User: The target is a biliverdin-producing heme oxygenase from an unclassified Roseobacter: MSENGLFLSKKRSQMKAGAPGFARRVIADETCAVHQSLHQHPWISRLTLSSLEMQDYRTLLAAYYQFFSLIEQARQRNNAYDTLSVEDCLAALHADLVALDALPPASEGKLAFLDTKEKVLGSLYVMHGSGFGGRQMNRNIEQVLPDTPRSFFGKSTNPAVWRQLNLELDIISTDREALEDLIVASKQTFARFGEFITCYCERFGRT

The starting nanobody, numbered sequentially along its chain, is: EVQLVESGGGVVQPGGSLRLSCVASRIDFRFSTFAWYRQTPGNQRDWLATILFFGKTIYADSVKGRFTVSRDNAKNTVYLQMNSLRPEDTALYYCRDVETGYWGQGTLVTVSS

Co-folded model of the target and the binder:
Amino acid sequence: MSENGLFLSKKRSQMKAGAPGFARRVIADETCAVHQSLHQHPWISRLTLSSLEMQDYRTLLAAYYQFFSLIEQARQRNNAYDTLSVEDCLAALHADLVALDALPPASEGKLAFLDTKEKVLGSLYVMHGSGFGGRQMNRNIEQVLPDTPRSFFGKSTNPAVWRQLNLELDIISTDREALEDLIVASKQTFARFGEFITCYCERFGRT
Amino acid sequence: EVQLVESGGGVVQPGGSLRLSCVASRIDFRFSTFAWYRQTPGNQRDWLATILFFGKTIYADSVKGRFTVSRDNAKNTVYLQMNSLRPEDTALYYCRDVETGYWGQGTLVTVSS
């Protein structure tokens, strides 16, 4: 009972469900802590450091590719949100990996928790909205590894995709249970990304 | 364990065409991404083309316009159509499942001048 009500922070109780931007702001508030924790992730944070090495970059690109692939597979299994796919991100990651001769080692997992369209939409919010390849990372990679491909980290979210995502979030916000499932899945997506990167890089990366 | 079996290699004259096949088993083919590589003796395998599991194709500059990768999910098969073949295309051709890293055994293409 109280957990369902607490998904929507007290600061958001004054906004009406379905109003433009309501869902996005609620989700951002609810995921803020887990999203912030990724900035200090022992492997991901290397992308912002002057000590970034080519081996780190190759391993992280491979890990990103594998995780984005799991998200896209979950989207397709659920027949969800064709216009919000991460296919362009996967193509960019693949192009970078091939140019670096850094084919991704085998991945494990299926993201089985993404078993409804609402949960998939939560994961797509994370993948498109969080900017796992933010502008700071792109600038650092350009400075530290200047002759490397950066198709993925140099990418920005397509404004049409971002707008469509926000429209779908506003629609789902009129269904309290669906919105709660989406928020939980968004938190799980951030957490699973961090866990996946740790496991992958510990297996295939440098310590 | 993934199994990949290439076929369709052979001897062809310059300017000729070949279609290579890669049949995959023990895999969820719908969600598998496949790439074609080639290797000449003493050299590393060169990436040629990829078909992502959602159908998008990507080509190395060296083969763009001459080679076409495609897939048939109903037959668990990936194809490489090679046109305008040149003697320098002579190599052992491999398909690879990108996500698992498994390789086929290769099929030999010889373009005799």

Model: All structures and binding effects here are computed predictions, not experimental measurements.

User: What do F53N and V98Y do together? The binder's Phe53, in CDR2, touches the target's Glu72, Gln73 and Leu90, and its Val98, in CDR3, touches Tyr65 and Pro104.

Model: This design is predicted to bind far worse, with no reliable placement on the target. Losing a ring at 53 or adding bulk at 98 could be responsible. The start remains the running best.

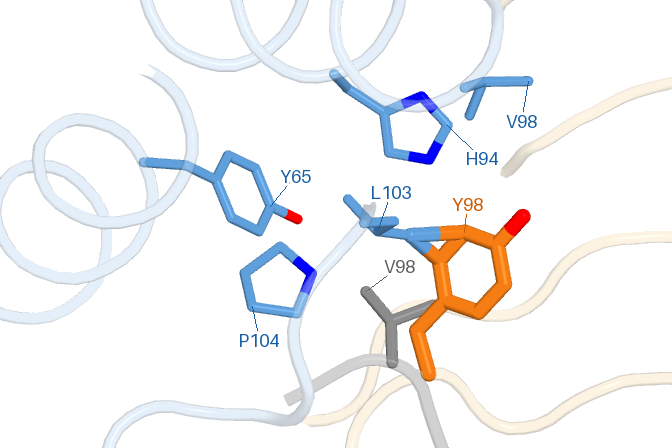
V98Y near the target's Tyr65, His94 and Pro104, with the old side chain gray, the new one orange and target residues blue. Each close-up shows one of several predicted models, with close polar atoms joined by dashes; the text goes by what most predictions agree on, which may be fewer bonds.

User: What about F53L alone, at the same ring?

Model: Predicted binding is far worse, and the pose becomes uncertain. Leucine is still hydrophobic, so the target's helical surface probably favors a broad, flat side chain here.

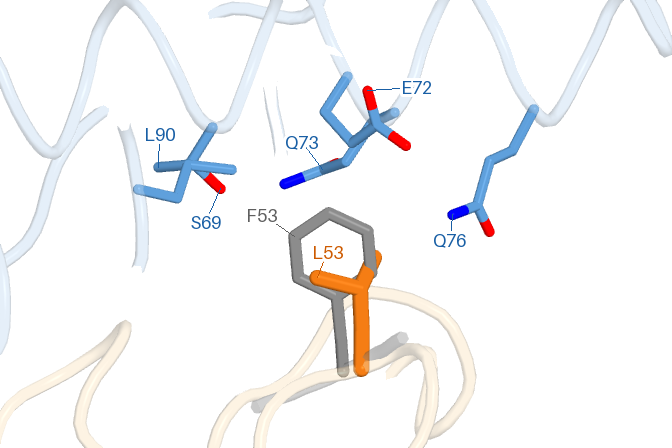
F53L, overlaid on the earlier pose, near the target's Glu72, Gln73 and Leu90.

User: And F54H with E99I? The binder's Phe54 rests against the target's Glu87 and Leu90. Its Glu99 lies against Tyr65 and hydrogen-bonds to it, with a backbone hydrogen bond to Gln66.

Model: The pair is predicted to bind far worse, without a dependable pose. Histidine is more polar than phenylalanine, and isoleucine's side chain cannot hydrogen-bond. Either could matter.

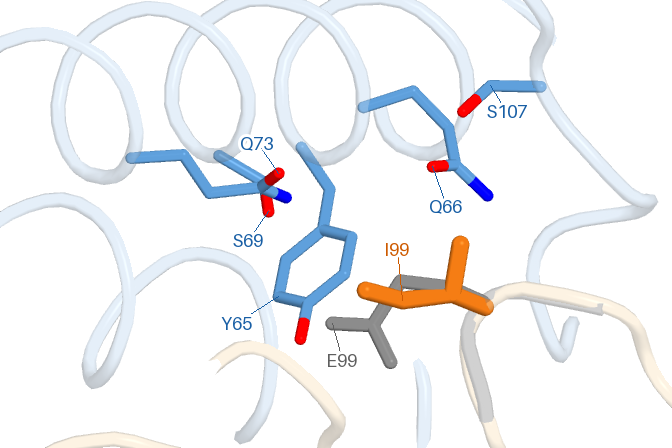
E99I, overlaid on the earlier pose, near the target's Tyr65 and Gln66.

User: Suppose the starting design takes F53Y and V98Y, at the positions facing the target's Gln73 and Tyr65, respectively?

Model: It is predicted to bind far worse, and its placement is unclear. Both side chains grow, so crowding is possible at either site.

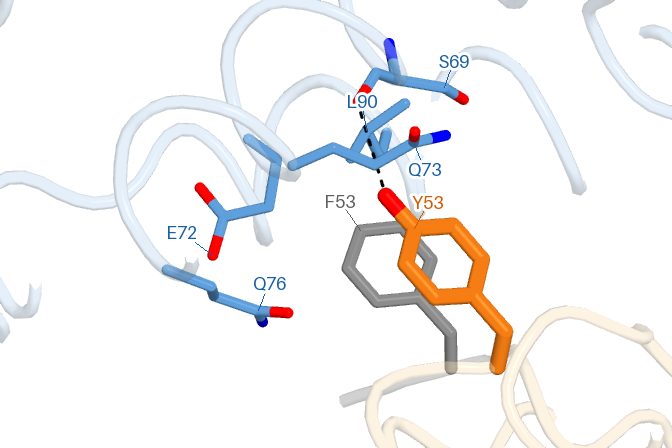
F53Y beside the target's Glu72, Gln73 and Leu90.

User: How do T50P and L52V fare in CDR2? The binder's Thr50 touches and hydrogen-bonds to the target's His94, while Leu52 meets Ala91 and His94.

Model: Far worse binding is predicted, with no settled pose. Proline removes the hydroxyl and constrains the backbone, while valine shortens the reach, but their effects cannot be separated.

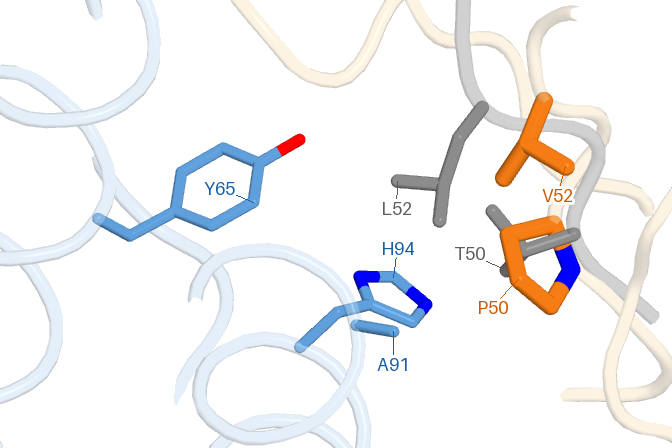
L52V and T50P, overlaid on the earlier pose, near the target's Ala91 and His94.

User: What of F31V with F53I? The binder's Phe31, in CDR1, lies against the target's Gln73 and Arg77, and Phe53 shares Gln73.

Model: This design is predicted to bind far worse and cannot be placed reliably. Smaller, branched side chains may cover that helix less well than the rings do.

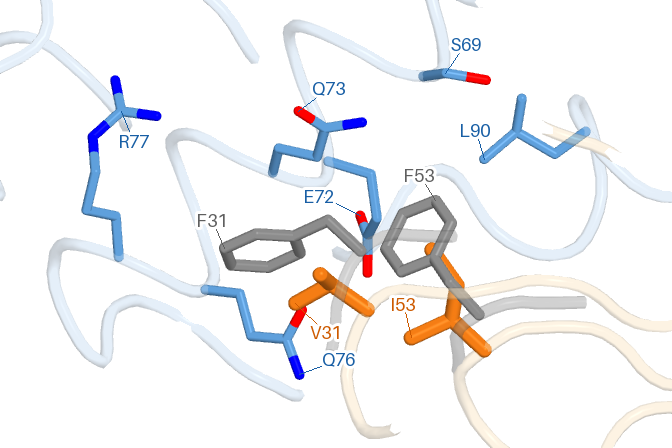
F53I and F31V near the target's Glu72, Gln73, Arg77 and Leu90.

User: And F53Y by itself, beside the target's Glu72, Gln73 and Leu90?

Model: It too is predicted to bind far worse, with an uncertain pose. A ring alone is therefore not enough. The added hydroxyl may lack room or a hydrogen-bond partner.

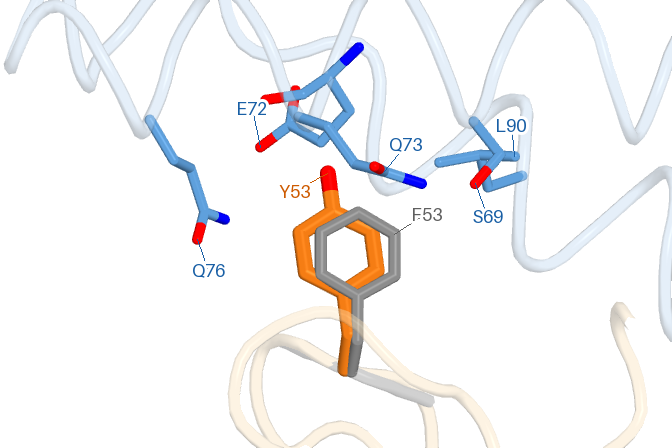
F53Y, overlaid on the earlier pose, near the target's Glu72, Gln73 and Leu90.

User: What happens with F31Y and E99D? The binder's Phe31 meets the target's Gln73 and Arg77, and Glu99 bonds to Tyr65 and Gln66.

Model: The prediction is far worse binding, with no trustworthy pose. Aspartate keeps the charge but may fall short of Tyr65, or the new hydroxyl at 31 may fit poorly. The start is still the running best.

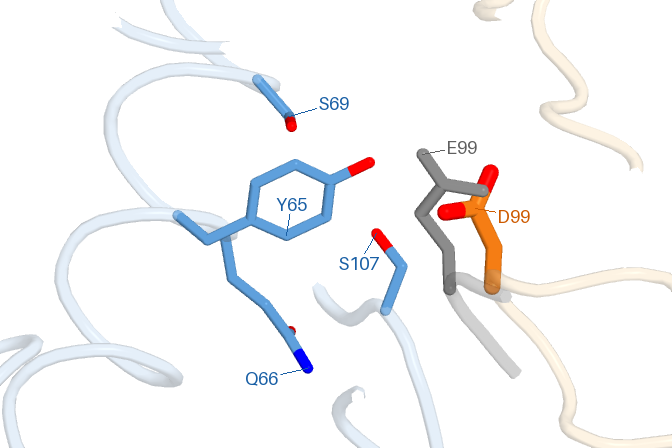
E99D near the target's Tyr65 and Gln66.

User: How about L52W, where the binder's leucine touches the target's Ala91 and His94?

Model: This design is predicted to bind better and becomes the running best. Trp52 keeps those contacts and hydrogen-bonds to the target's Tyr65. The binder's Phe54 now reaches Glu72 and its Glu99 hydrogen-bonds to Ser69, though its Lys56 leaves Ala91. The larger ring plausibly fills the space between helices more fully.

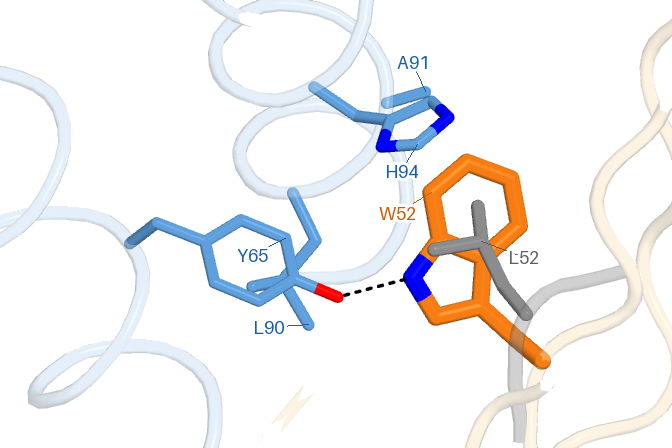
L52W among the target's Tyr65, Leu90, Ala91 and His94.

User: Building on that, what do T33S and W52F do? The binder's Thr33, in CDR1, only grazes the target's Tyr65, while Trp52 bonds to Tyr65 and touches Ala91 and His94.

Model: Together they are predicted to bind far better, and both carry forward in the running best. Ser33 still just brushes Tyr65. Phe52 gives up the hydrogen bond but adds Leu90 to its contacts. The binder's Lys56 regains Ala91 and its Val98 meets His94, while the recent Glu72 and Ser69 contacts disappear. Phenylalanine may sit more snugly, though neither swap can be credited alone.

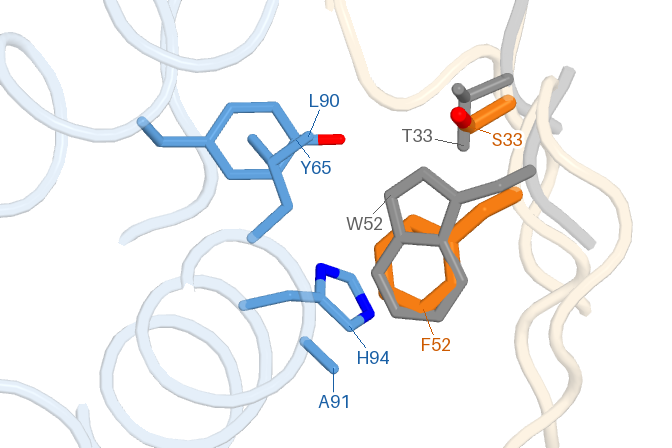
W52F and T33S near the target's Tyr65, Leu90, Ala91 and His94.

User: What about V98L? The binder's Val98 now touches the target's Tyr65 and His94.

Model: It is predicted to bind far worse. Leu98 only skims Tyr65, Gln66, His94 and Pro104, and the binder's Glu99 loses its hold on Tyr65 and Gln66. The longer side chain seems to push CDR3 out of position.

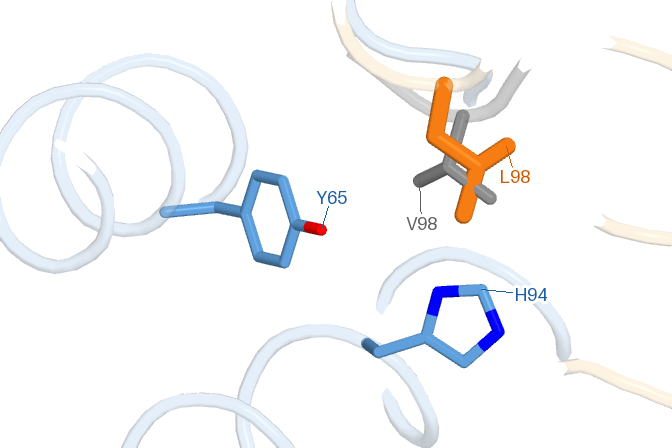
V98L beside the target's Tyr65 and His94.

User: And T50Y with F54Y? The binder's Thr50 bonds to the target's His94, and Phe54 covers Glu87 and Leu90.

Model: Predicted binding is far worse than for the running best, and no clear pose emerges. A ring at 50 may crowd His94, or the hydroxyl at 54 may be poorly accommodated.

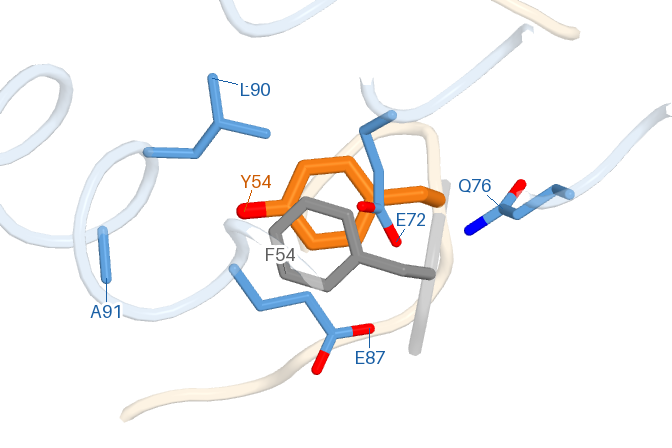
F54Y near the target's Glu87, Leu90 and Ala91.

User: What does F31T do to the binder's contact with the target's Gln73 and Arg77?

Model: The design is predicted to bind far worse. Thr31 keeps Gln73 but loses Arg77, suggesting that the ring's reach matters. Aromatic faces often pair well with arginine.

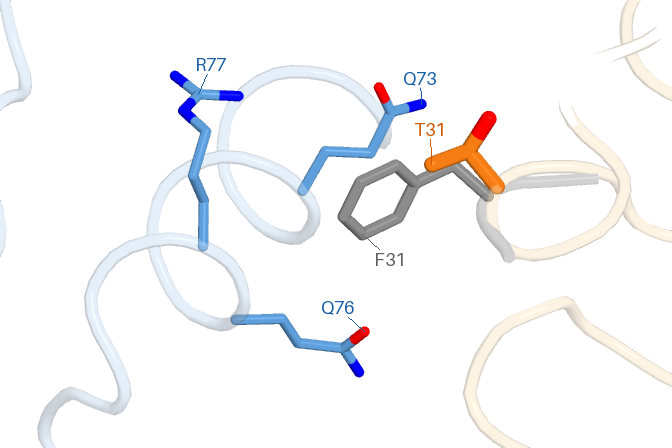
F31T near the target's Gln73 and Arg77.

User: How do F52M and R96K fare? The binder's Phe52 touches the target's Leu90, Ala91 and His94, and Arg96, in CDR3, touches Leu103.

Model: They are predicted to bind worse. Met52 trades Ala91 for Tyr65, Lys96 hardly reaches Leu103, and the binder's Lys56 loses its salt bridge to Asp88. Either flexible replacement could loosen the fit.

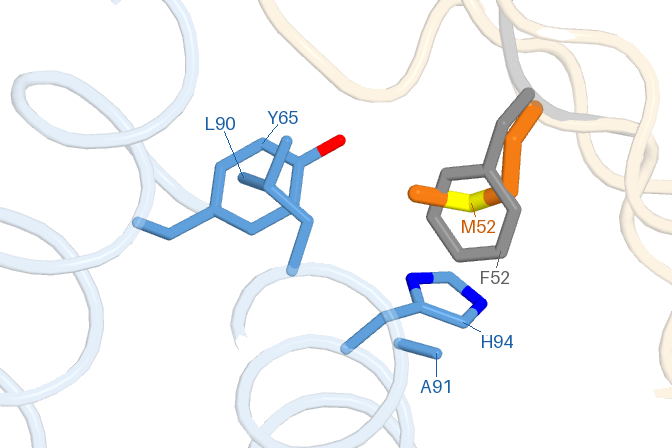
F52M among the target's Tyr65, Leu90, Ala91 and His94.

User: And F52Y alone, at that ring against the target's Leu90, Ala91 and His94?

Model: It is predicted to bind far worse, with no reliable pose. Since the larger tryptophan was accommodated earlier, the trouble is probably where the hydroxyl points rather than overall size.

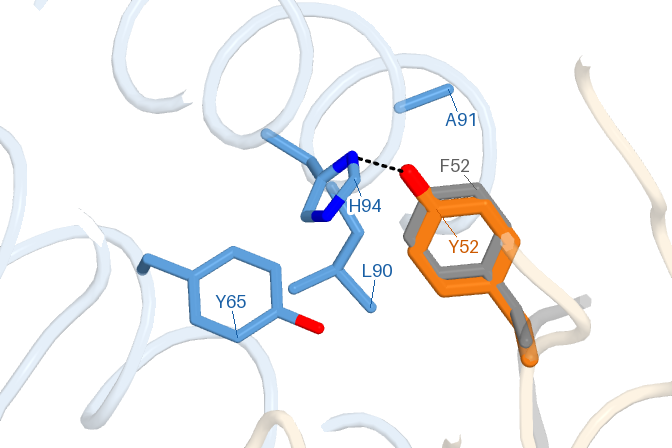
F52Y among the target's Tyr65, Leu90, Ala91 and His94.

User: What about F54Y with E99V? The binder's Phe54 meets the target's Glu87 and Leu90, and Glu99 bonds to Tyr65 and Gln66.

Model: Far worse binding is predicted, and the placement is doubtful. Valine cannot make the side-chain bond to Tyr65, but tyrosine at 54 may also contribute.

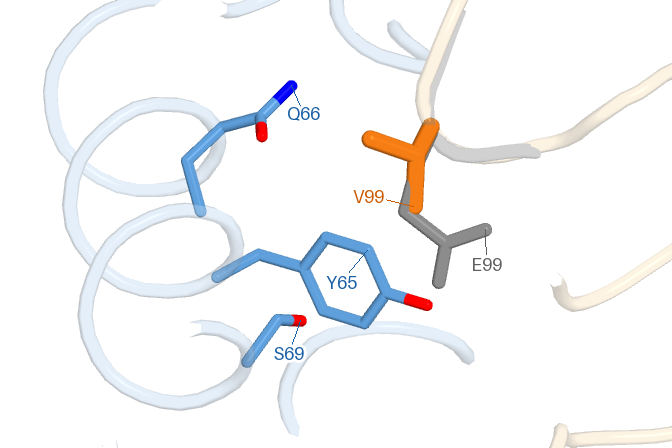
E99V near the target's Tyr65 and Gln66.

User: Which design is best overall?

Model: The one with T33S and L52F relative to the start. It is predicted to bind far better than the start, with a confidently modelled interface: EVQLVESGGGVVQPGGSLRLSCVASRIDFRFSSFAWYRQTPGNQRDWLATIFFFGKTIYADSVKGRFTVSRDNAKNTVYLQMNSLRPEDTALYYCRDVETGYWGQGTLVTVSS

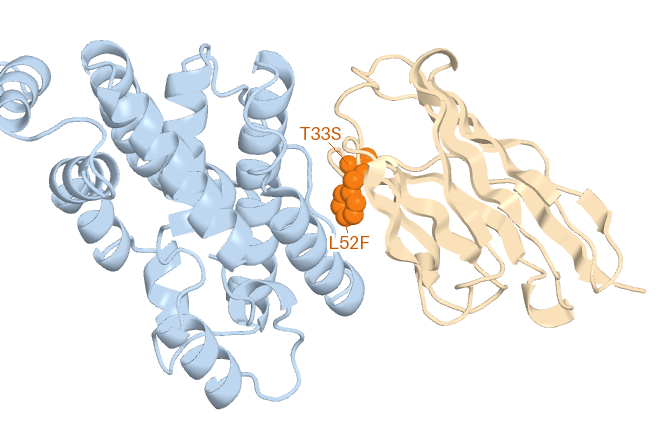
The final complex, with the target pale blue, the binder pale orange and the changed side chains as orange spheres.

User: What does this target want from a binder?

Model: The predictions favor phenylalanines against its helices: binder position 31 at the target's Gln73 and Arg77, 52 at Leu90, Ala91 and His94 (with Ser33 also present), and 53 at Glu72, Gln73 and Gln76. They also favor a compact valine at binder position 98, against Tyr65 and His94.

The best design retains the binder's Phe54 against Leu90, Thr50 bonding to His94, Glu99 bonding to Tyr65 and Arg96 against Leu103, though these were changed only in pairs. Its Lys56 salt bridge to Asp88 and its Trp47 and Ile58 contacts were never tested directly.

The swaps to avoid, by these predictions, are tyrosine at 52 or 53, smaller non-aromatic side chains at 31 or 53, and extra bulk at 98.